An arginine on a loop of the target, right beside another, offers a binder both a positive charge to pair with and a long side chain to lean on. The target is a DUF4926 domain-containing protein from Methylobacterium, possibly just one domain of it, and the binder is a 75-residue minibinder. Nothing here is measured in a lab: structures are predicted, and each effect is judged by a computed assessment of the interface.

Target sequence: MVVVRAFTQIPSRPPEQYERVELLRAAETRRGKTVPGGSRGTVVEILGDHEAFMVEFQQPFAALVTVDASNLRHVRE

Starting binder: SIKEYFKEINKLADEVERKSPGYSIEPDAFEDKNGNTTYIAALIFKKNGESRIDYVLSGDPEVVIRDIKKILEAQ

Co-folded model of the target and the binder:
């Protein structure tokens, strides 16, 4: 469950490198593949002081995507 | 530059898809608010409908491209 502050909606803490995350909405790779929302991956780079993340996916297929923090949530496995 | 990186890495990616069966490259780059740029590429292998990332390489654009070529030459 995402913790919500009294005057803003703030998701859970930003993910750290090598943590597992879930894509909230579909994202496209630079070469035109679409990774569907709900896909789970691993953070490989933290960009711009947690502004964005490069995430690698193995399922449904191998992919690498740069995603805004707002399009990710932590996965505890 | 990001534009020059994608020009070169996409050329390599197209060549790899033609010449190295099962292999592909997924490149990316990001420039932050301070002008710092991250260059990255995944070397992907696909066989029998299943795919995996074999390598993730990051660094200067020329190093990323050079290291991909070395990996593929060793195959």
């Amino acid at each position: 469950m995402v913790v919500v502050r009294a005057f803003t909606q703030i998701p859970s803490r930003p993910p750290e490198q090598y943590e597992r995350v879930e894509l909230l909405r579909a994202a496209e790779t630079r070469r035109g593949k679409t990774v569907p929302g709900g896909s789970r991956g691993t953070v490989v780079e933290i960009l711009g002081d947690h502004e964005a993340f490069m995430v690698e996916f193995q399922q449904p297929f191998a992919a690498l995507v740069t995603v805004d923090a707002s399009n990710l949530r932590h996965v505890r496995e | 530059s990001i534009k020059e990186y994608f020009k070169e890495i996409n050329k390599l990616a197209d060549e790899v898809e033609r010449k190295s069966p099962g292999y592909s490259i997924e490149p990316d780059a990001f420039e932050d608010k301070n002008g710092n740029t991250t260059y990255i590429a995944a070397l992907i292998f696909k066989k029998n409908g299943e795919s995996r990332i074999d390598y993730v390489l990051s660094g200067d654009p020329e190093v990323v491209i050079r290291d991909i070529k070395k990996i593929l030459e060793a195959q």

That arginine is Arg31, which initially meets the binder's Asn10, Ala13, Asp14, Glu17 and Pro27. Its neighbor Arg30 pairs with binder Asp28, while the binder's strands cover target Leu47, Met54 and Leu64. Every substitution is in the binder, and each variant is compared with the parent sequence, the best design so far.

What happens on changing phenylalanine 6 to leucine, asparagine 10 to leucine and serine 51 to alanine?

Result: The variant is disfavored by the calculation. In the first helix, Leu6 still rests on target Arg30, but Leu10 cannot hydrogen-bond to Arg31. Ala51 gives up a hydrogen bond to the target's Ala62 backbone, and binder Glu26 loses one to Thr29. These polar losses may explain the decline.

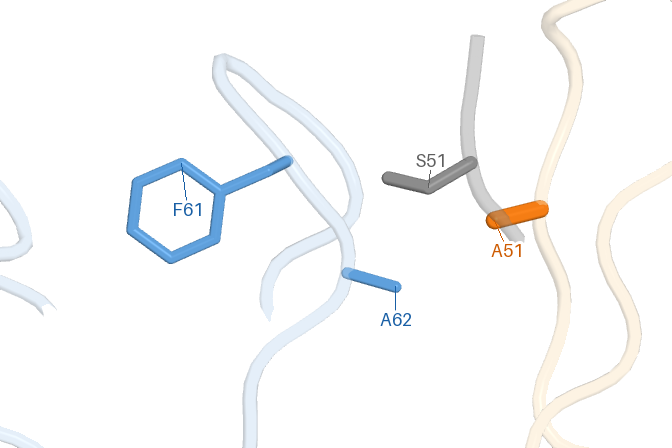
Serine 51 to alanine near target Phe61 and Ala62, with the old side chain gray, the new one orange and target residues blue. Only one of the repeated predictions is pictured each time, with dashes for its possible hydrogen bonds; the description keeps to bonds found in a majority of the models.

How does the binder fare with glutamate 17 to histidine and glutamate 26 to aspartate?

Result: It underperforms badly in silico, and the model finds no reliable docking. In the parent sequence, Glu17 forms a salt bridge with target Arg31, while Glu26 reaches target Thr29 and Lys33. Histidine lacks the negative charge and aspartate is shorter, so either could be responsible.

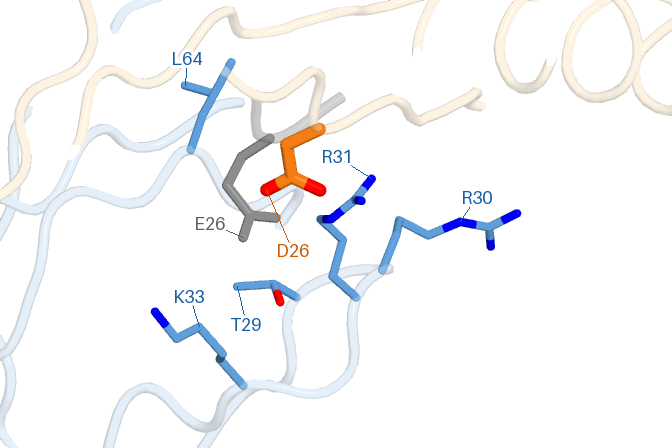
Glutamate 26 to aspartate, with target Thr29, Arg30, Arg31 and Lys33.

What about glutamate 26 to arginine with isoleucine 53 to proline?

Result: This variant is far inferior by the score, and its placement is uncertain. Arg26 puts positive charge where glutamate paired with target Lys33. Proline removes the isoleucine's contact with target Glu56 and Ala62 and may distort the third strand.

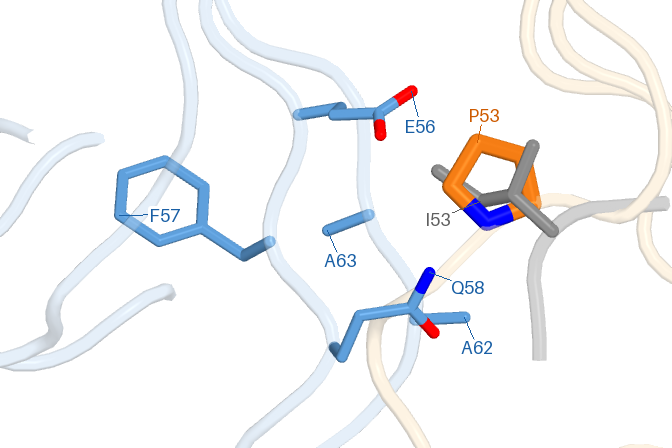
Isoleucine 53 to proline, overlaid on the parent's pose, near target Glu56 and Ala62.

What does serine 58 to threonine do on its own?

Result: It comes out ahead in the prediction and is carried forward. This third-strand residue trades a hydrogen bond to target Glu45 for a glancing contact with Met54. The binder repositions, and its Ile53 meets target Leu64. Threonine's branched side chain suits strands, which may encourage the new fit.

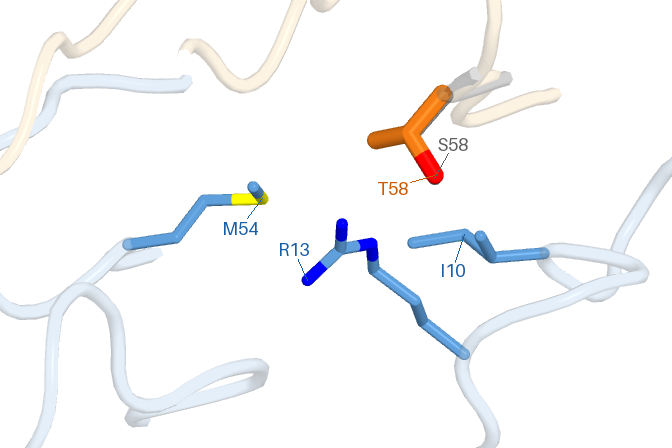
Serine 58 to threonine near target Ile10, Arg13 and Met54, with the old binder overlaid on the new pose.

What follows from glycine 22 to glutamine and serine 24 to alanine?

Result: The pair is expected to enhance affinity, and both join the parent sequence. Neither position, in a loop and the first strand respectively, holds a lasting contact before or after. Binder Lys46 now lies near the like-charged target Lys33, so the contacts do not explain the gain.

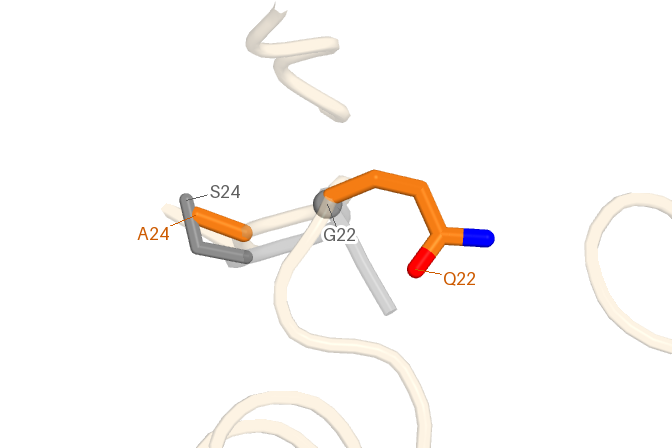
Glycine 22 to glutamine and serine 24 to alanine, with no target residue close enough to draw.

How do threonine 37 to valine and glutamate 73 to leucine compare?

Result: The variant comes out behind in the prediction. These positions, in the second strand and second helix, engage the target in neither form. Both become hydrophobic without gaining a partner there, and the cause of the decline is unclear.

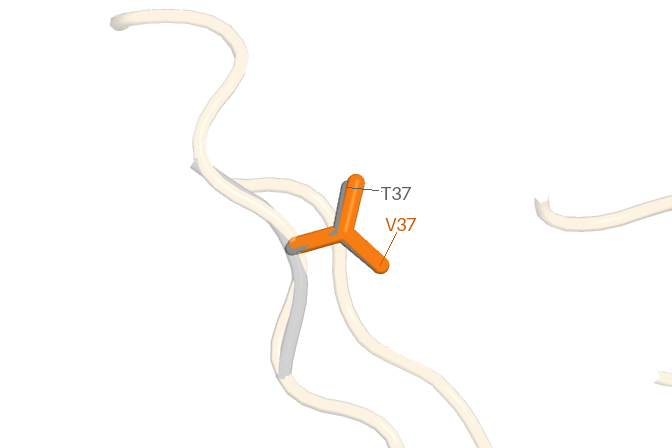
Threonine 37 to valine, with no target residue in range.

What is the effect of lysine 3 to glutamate and leucine 57 to phenylalanine?

Result: The calculation disfavors them. Neither the helix position nor the strand position touches the target consistently, before or after. Binder Ile53 and Val56 lose contact with target Ala63 and Leu64 respectively, suggesting an indirect effect on the third strand.

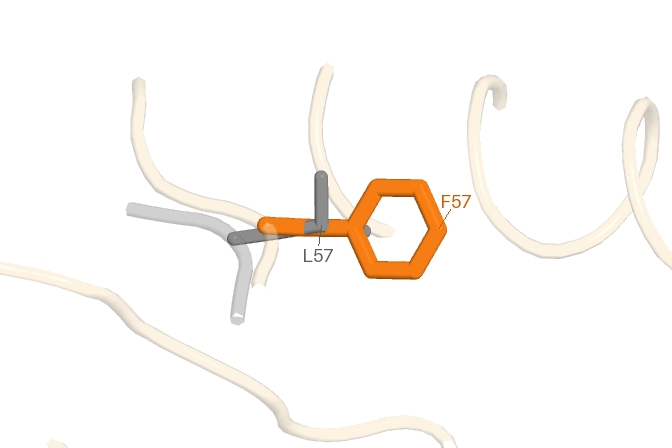
Leucine 57 to phenylalanine, with no target residue nearby.

What happens with glutamate 17 to aspartate, isoleucine 25 to methionine and aspartate 28 to tryptophan?

Result: The variant falls far behind in the prediction, with no trustworthy arrangement of the complex. Glu17 paired with target Arg31, which Ile25 only grazed. Asp28 bridged to Arg30 and hydrogen-bonded to Thr66. Bulky, neutral tryptophan seems a poor replacement, though its effect is not isolated.

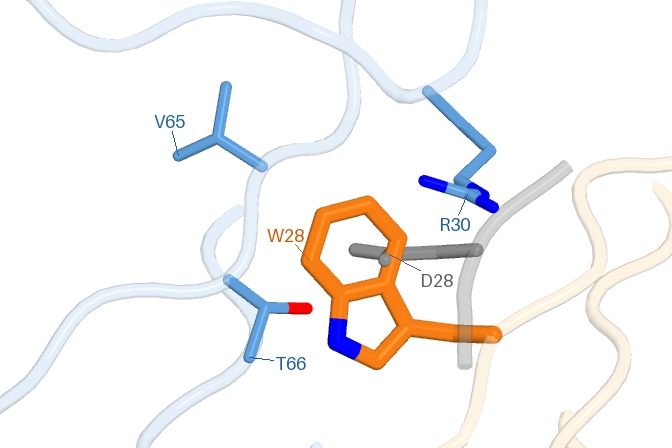
Aspartate 28 to tryptophan beside target Arg30, Val65 and Thr66.

And serine 20 to tyrosine with leucine 57 to phenylalanine?

Result: This combination underperforms in silico. Like the residues they replace, loop Tyr20 and strand Phe57 find no stable partner on the target. Binder Ile53 again leaves target Ala63, but the contacts say little more.

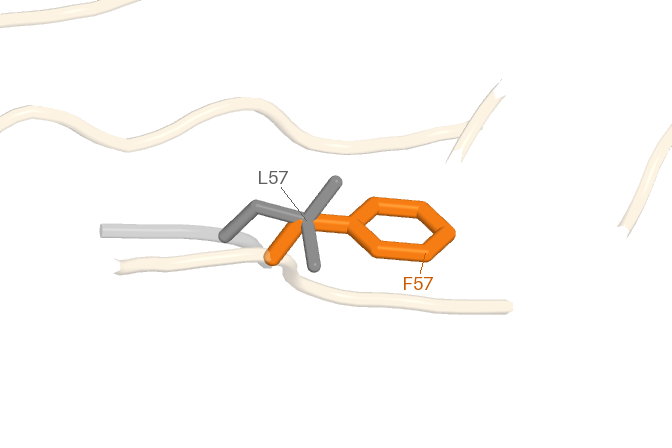
Leucine 57 to phenylalanine, without any target residue close enough to show.

What comes of alanine 13 to arginine, phenylalanine 30 to leucine and lysine 33 to glutamate?

Result: They are expected to reduce affinity sharply. Binder Arg13 brings positive charge against target Arg31, and Glu33 brings negative charge against Glu51. Leu30 keeps only Leu47 from the patch phenylalanine covered, losing Glu51, Ala52 and Thr66. The binder shifts, and its Asn10, Asp14 and Pro27 release Arg31. Repulsion and lost packing probably both contribute.

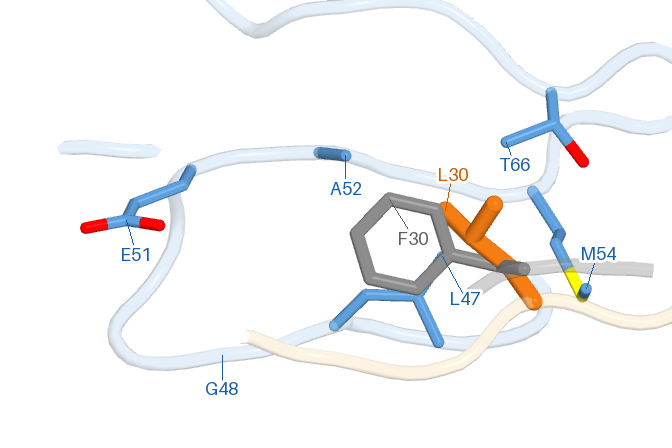
Phenylalanine 30 to leucine among target Leu47, Glu51, Ala52 and Thr66.

How does the design respond to leucine 57 to phenylalanine, glycine 59 to glutamine and isoleucine 71 to leucine?

Result: It is superior by the score, and all three substitutions are kept. Binder Phe57 now lies against target Glu45, Leu47 and Met54, while binder Tyr55 meets Val44 and hydrogen-bonds to Glu45. This aromatic packing may outweigh losses such as Ser51's hydrogen bond to the target's Ala62 backbone. Gln59 and Leu71 make no lasting contact, but Phe57 failed to engage in earlier variants, so they may help position it.

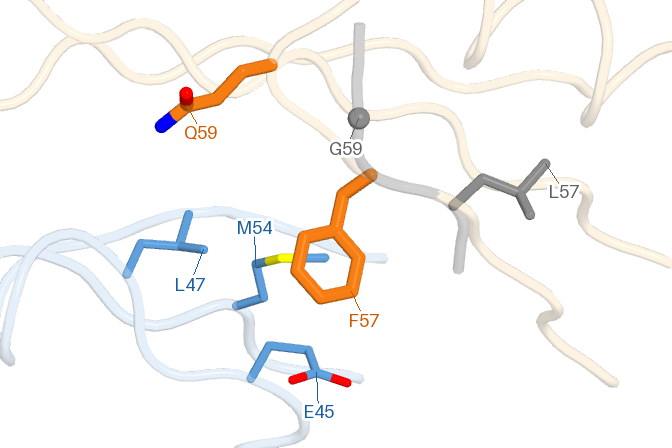
Leucine 57 to phenylalanine and glycine 59 to glutamine, with target Glu45, Leu47 and Met54 and the old binder overlaid on the new pose.

What about glutamate 17 to aspartate with aspartate 28 to leucine?

Result: The calculation strongly disfavors this variant. Asp17 preserves the salt bridge to target Arg31. Leu28 settles against Leu64, Val65 and Thr66, but forfeits the salt bridge to Arg30 and the hydrogen bond to Thr66. Binder Ala29 also loses its backbone hydrogen bond to Arg30, making position 28 the likelier cause.

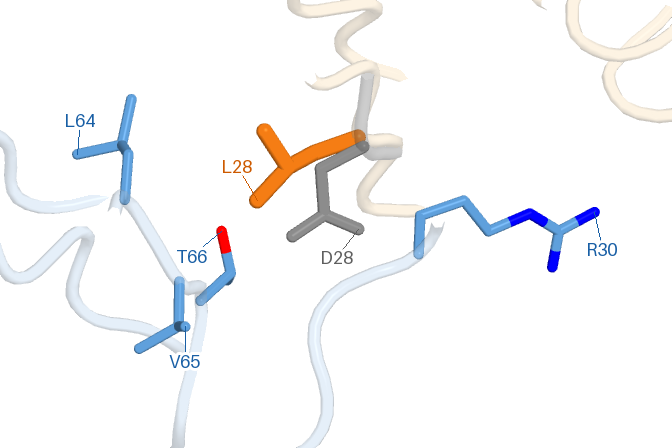
Aspartate 28 to leucine, with target Arg30, Leu64, Val65 and Thr66.

How do alanine 13 to leucine and proline 27 to alanine fare?

Result: They underperform by a wide margin in silico. Leu13 still touches target Arg31, but Ala27 gives up proline's contact with it and merely brushes Arg30. Hydrogen bonds from binder Asn10 and Ala29 to these arginines disappear, suggesting that the loop needs a closely matched surface.

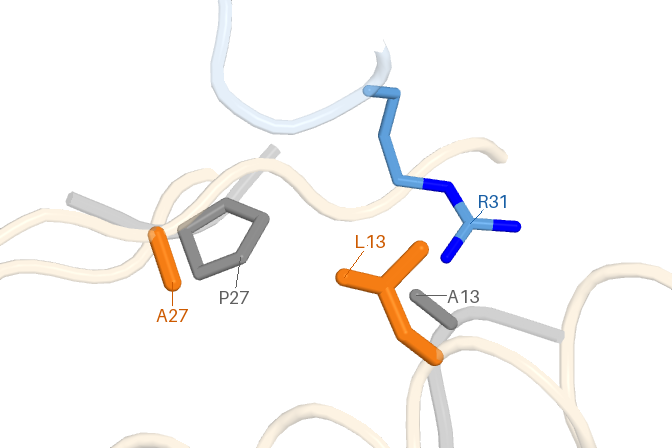
Alanine 13 to leucine and proline 27 to alanine around target Arg31.

What follows from aspartate 14 to serine, threonine 38 to tryptophan and phenylalanine 57 to isoleucine?

Result: Predicted affinity is greatly reduced. Ser14 cannot keep the salt bridge to target Arg31, and binder Asn10 loses its hydrogen bond there too. Trp38 lacks even threonine's light contact with target Leu47, while Ile57 retains Glu45 and Met54 but misses Leu47. Both regions suffer, so no single substitution can be blamed.

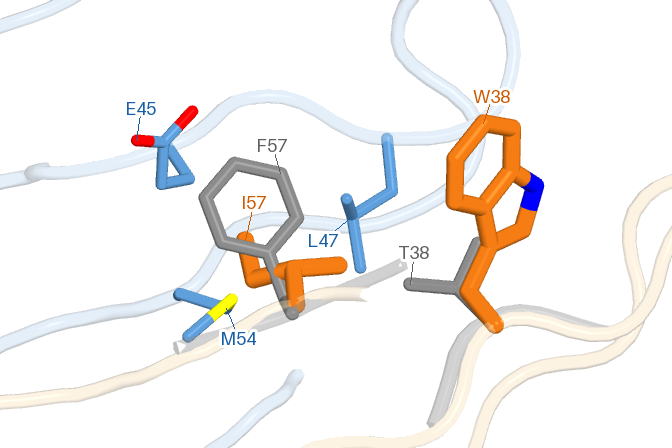
Phenylalanine 57 to isoleucine and threonine 38 to tryptophan, with target Glu45, Leu47 and Met54.

What do phenylalanine 6 to leucine, lysine 33 to glutamate and isoleucine 44 to histidine do together?

Result: The variant is much inferior by the score. Leu6 and His44 keep their contacts with target Arg30 and Ala62, respectively. Binder Glu33 loses lysine's packing and backbone hydrogen bond with target Glu51, plausibly through charge repulsion. The binder moves, and its Asn10 switches its hydrogen bond from Arg31 to the Arg30 backbone.

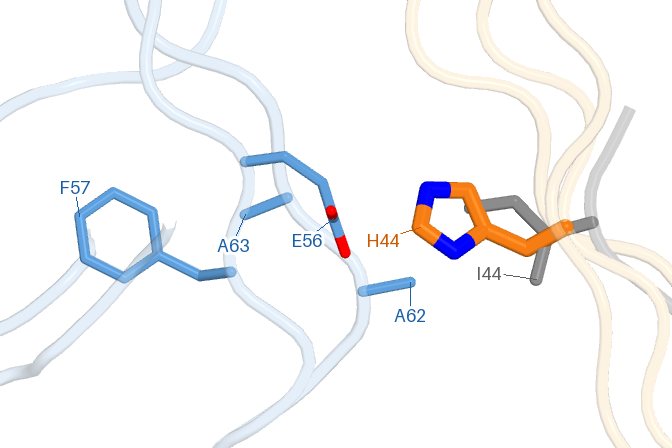
Isoleucine 44 to histidine near target Glu56, Ala62 and Ala63, with the old binder overlaid on the new pose.

What happens on changing proline 27 to glutamate and tyrosine 55 to methionine?

Result: The design comes out far behind in the prediction. Glu27 touches both target arginines, yet the salt bridges from binder Glu17 and Asp28 vanish. Met55 abandons tyrosine's packing on target Val44, Glu45, Met54 and Leu64, along with its hydrogen bond to Glu45. Losing either ring could be costly.

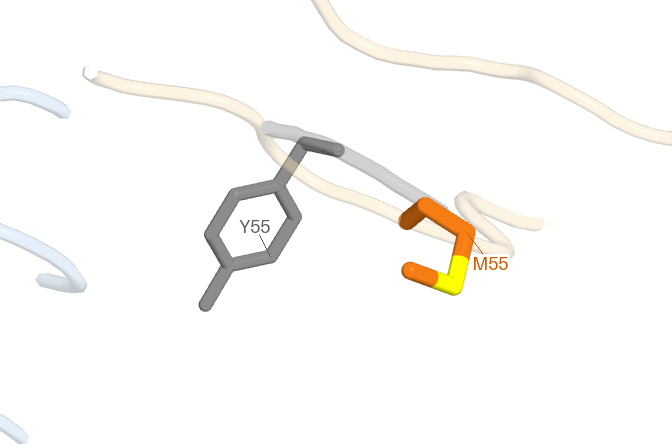
Tyrosine 55 to methionine, with the old binder overlaid on the new pose and no target residue in range.

How about aspartate 14 to tryptophan, glutamate 26 to aspartate and aspartate 32 to lysine?

Result: They are heavily disfavored by the calculation, which cannot place the binder reliably. Trp14 removes the charge that paired with target Arg31, and Asp26 shortens the side chain that reached Thr29 and Arg31. Lys32 might relieve repulsion with target Glu51, but no benefit is visible in this company.

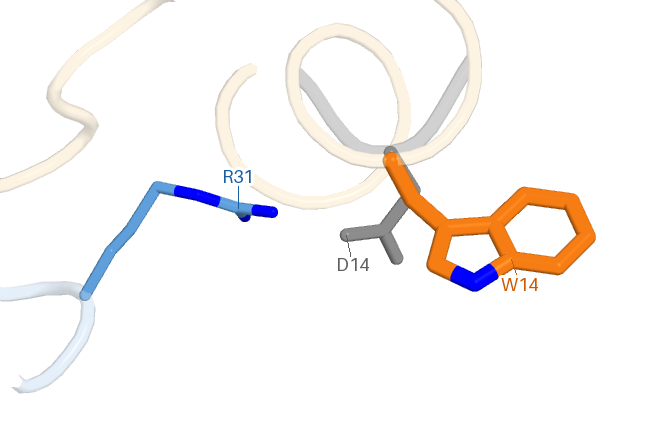
Aspartate 14 to tryptophan beside target Arg31, with the variant overlaid on the parent's pose.

What is the effect of lysine 33 to isoleucine, alanine 42 to glycine and phenylalanine 57 to proline?

Result: The variant is expected to reduce affinity substantially. Binder Ile33 keeps its contacts with target Glu51, but Gly42 scarcely reaches Leu64, and Pro57 retains only Glu45. Binder Tyr55 loses its hydrogen bond to Glu45 and its contact with Met54. Glycine and proline both suit strands poorly and may loosen the sheet.

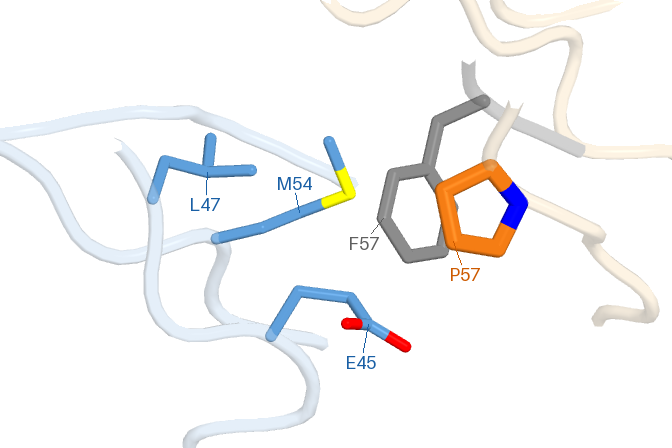
Phenylalanine 57 to proline, with target Glu45, Leu47 and Met54.

The best design overall carries Gln22, Ala24, Phe57, Thr58, Gln59 and Leu71. It far outperforms the start in silico, and its interface is predicted with confidence.

Final binder: SIKEYFKEINKLADEVERKSPQYAIEPDAFEDKNGNTTYIAALIFKKNGESRIDYVFTQDPEVVIRDIKKLLEAQ

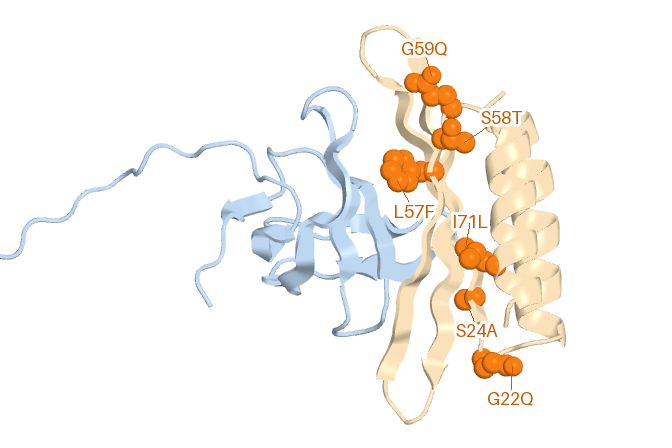
The final complex, with the target pale blue, the binder pale orange and side chains that differ from the start as orange spheres.

Most substitutions come in groups, so advice on individual positions is inferred. At the target's arginine loop, the predictions favor acidic binder residues at 14 and 17 for Arg31, supported by Asn10, a small Ala13 and Pro27. They favor Asp28 for Arg30 and Thr66, and the reach of Glu26 for Thr29.

On the target's strands, they favor aromatic side chains: binder Phe30 over Leu47 and Ala52, Tyr55 over Val44 and Met54 with a hydrogen bond to Glu45, and Phe57 over Leu47 and Met54, provided its surroundings let it engage. Binder Ile40, Ala42, Ile44 and Ile53 add nonpolar cover across target Met54, Leu64 and Ala62, and threonine is preferred to serine at 58.

The predictions argue against positive charge facing Arg31, negative charge at binder position 33 beside target Glu51, hydrophobic replacements for Asp28, and new prolines or glycines in the binder's strands.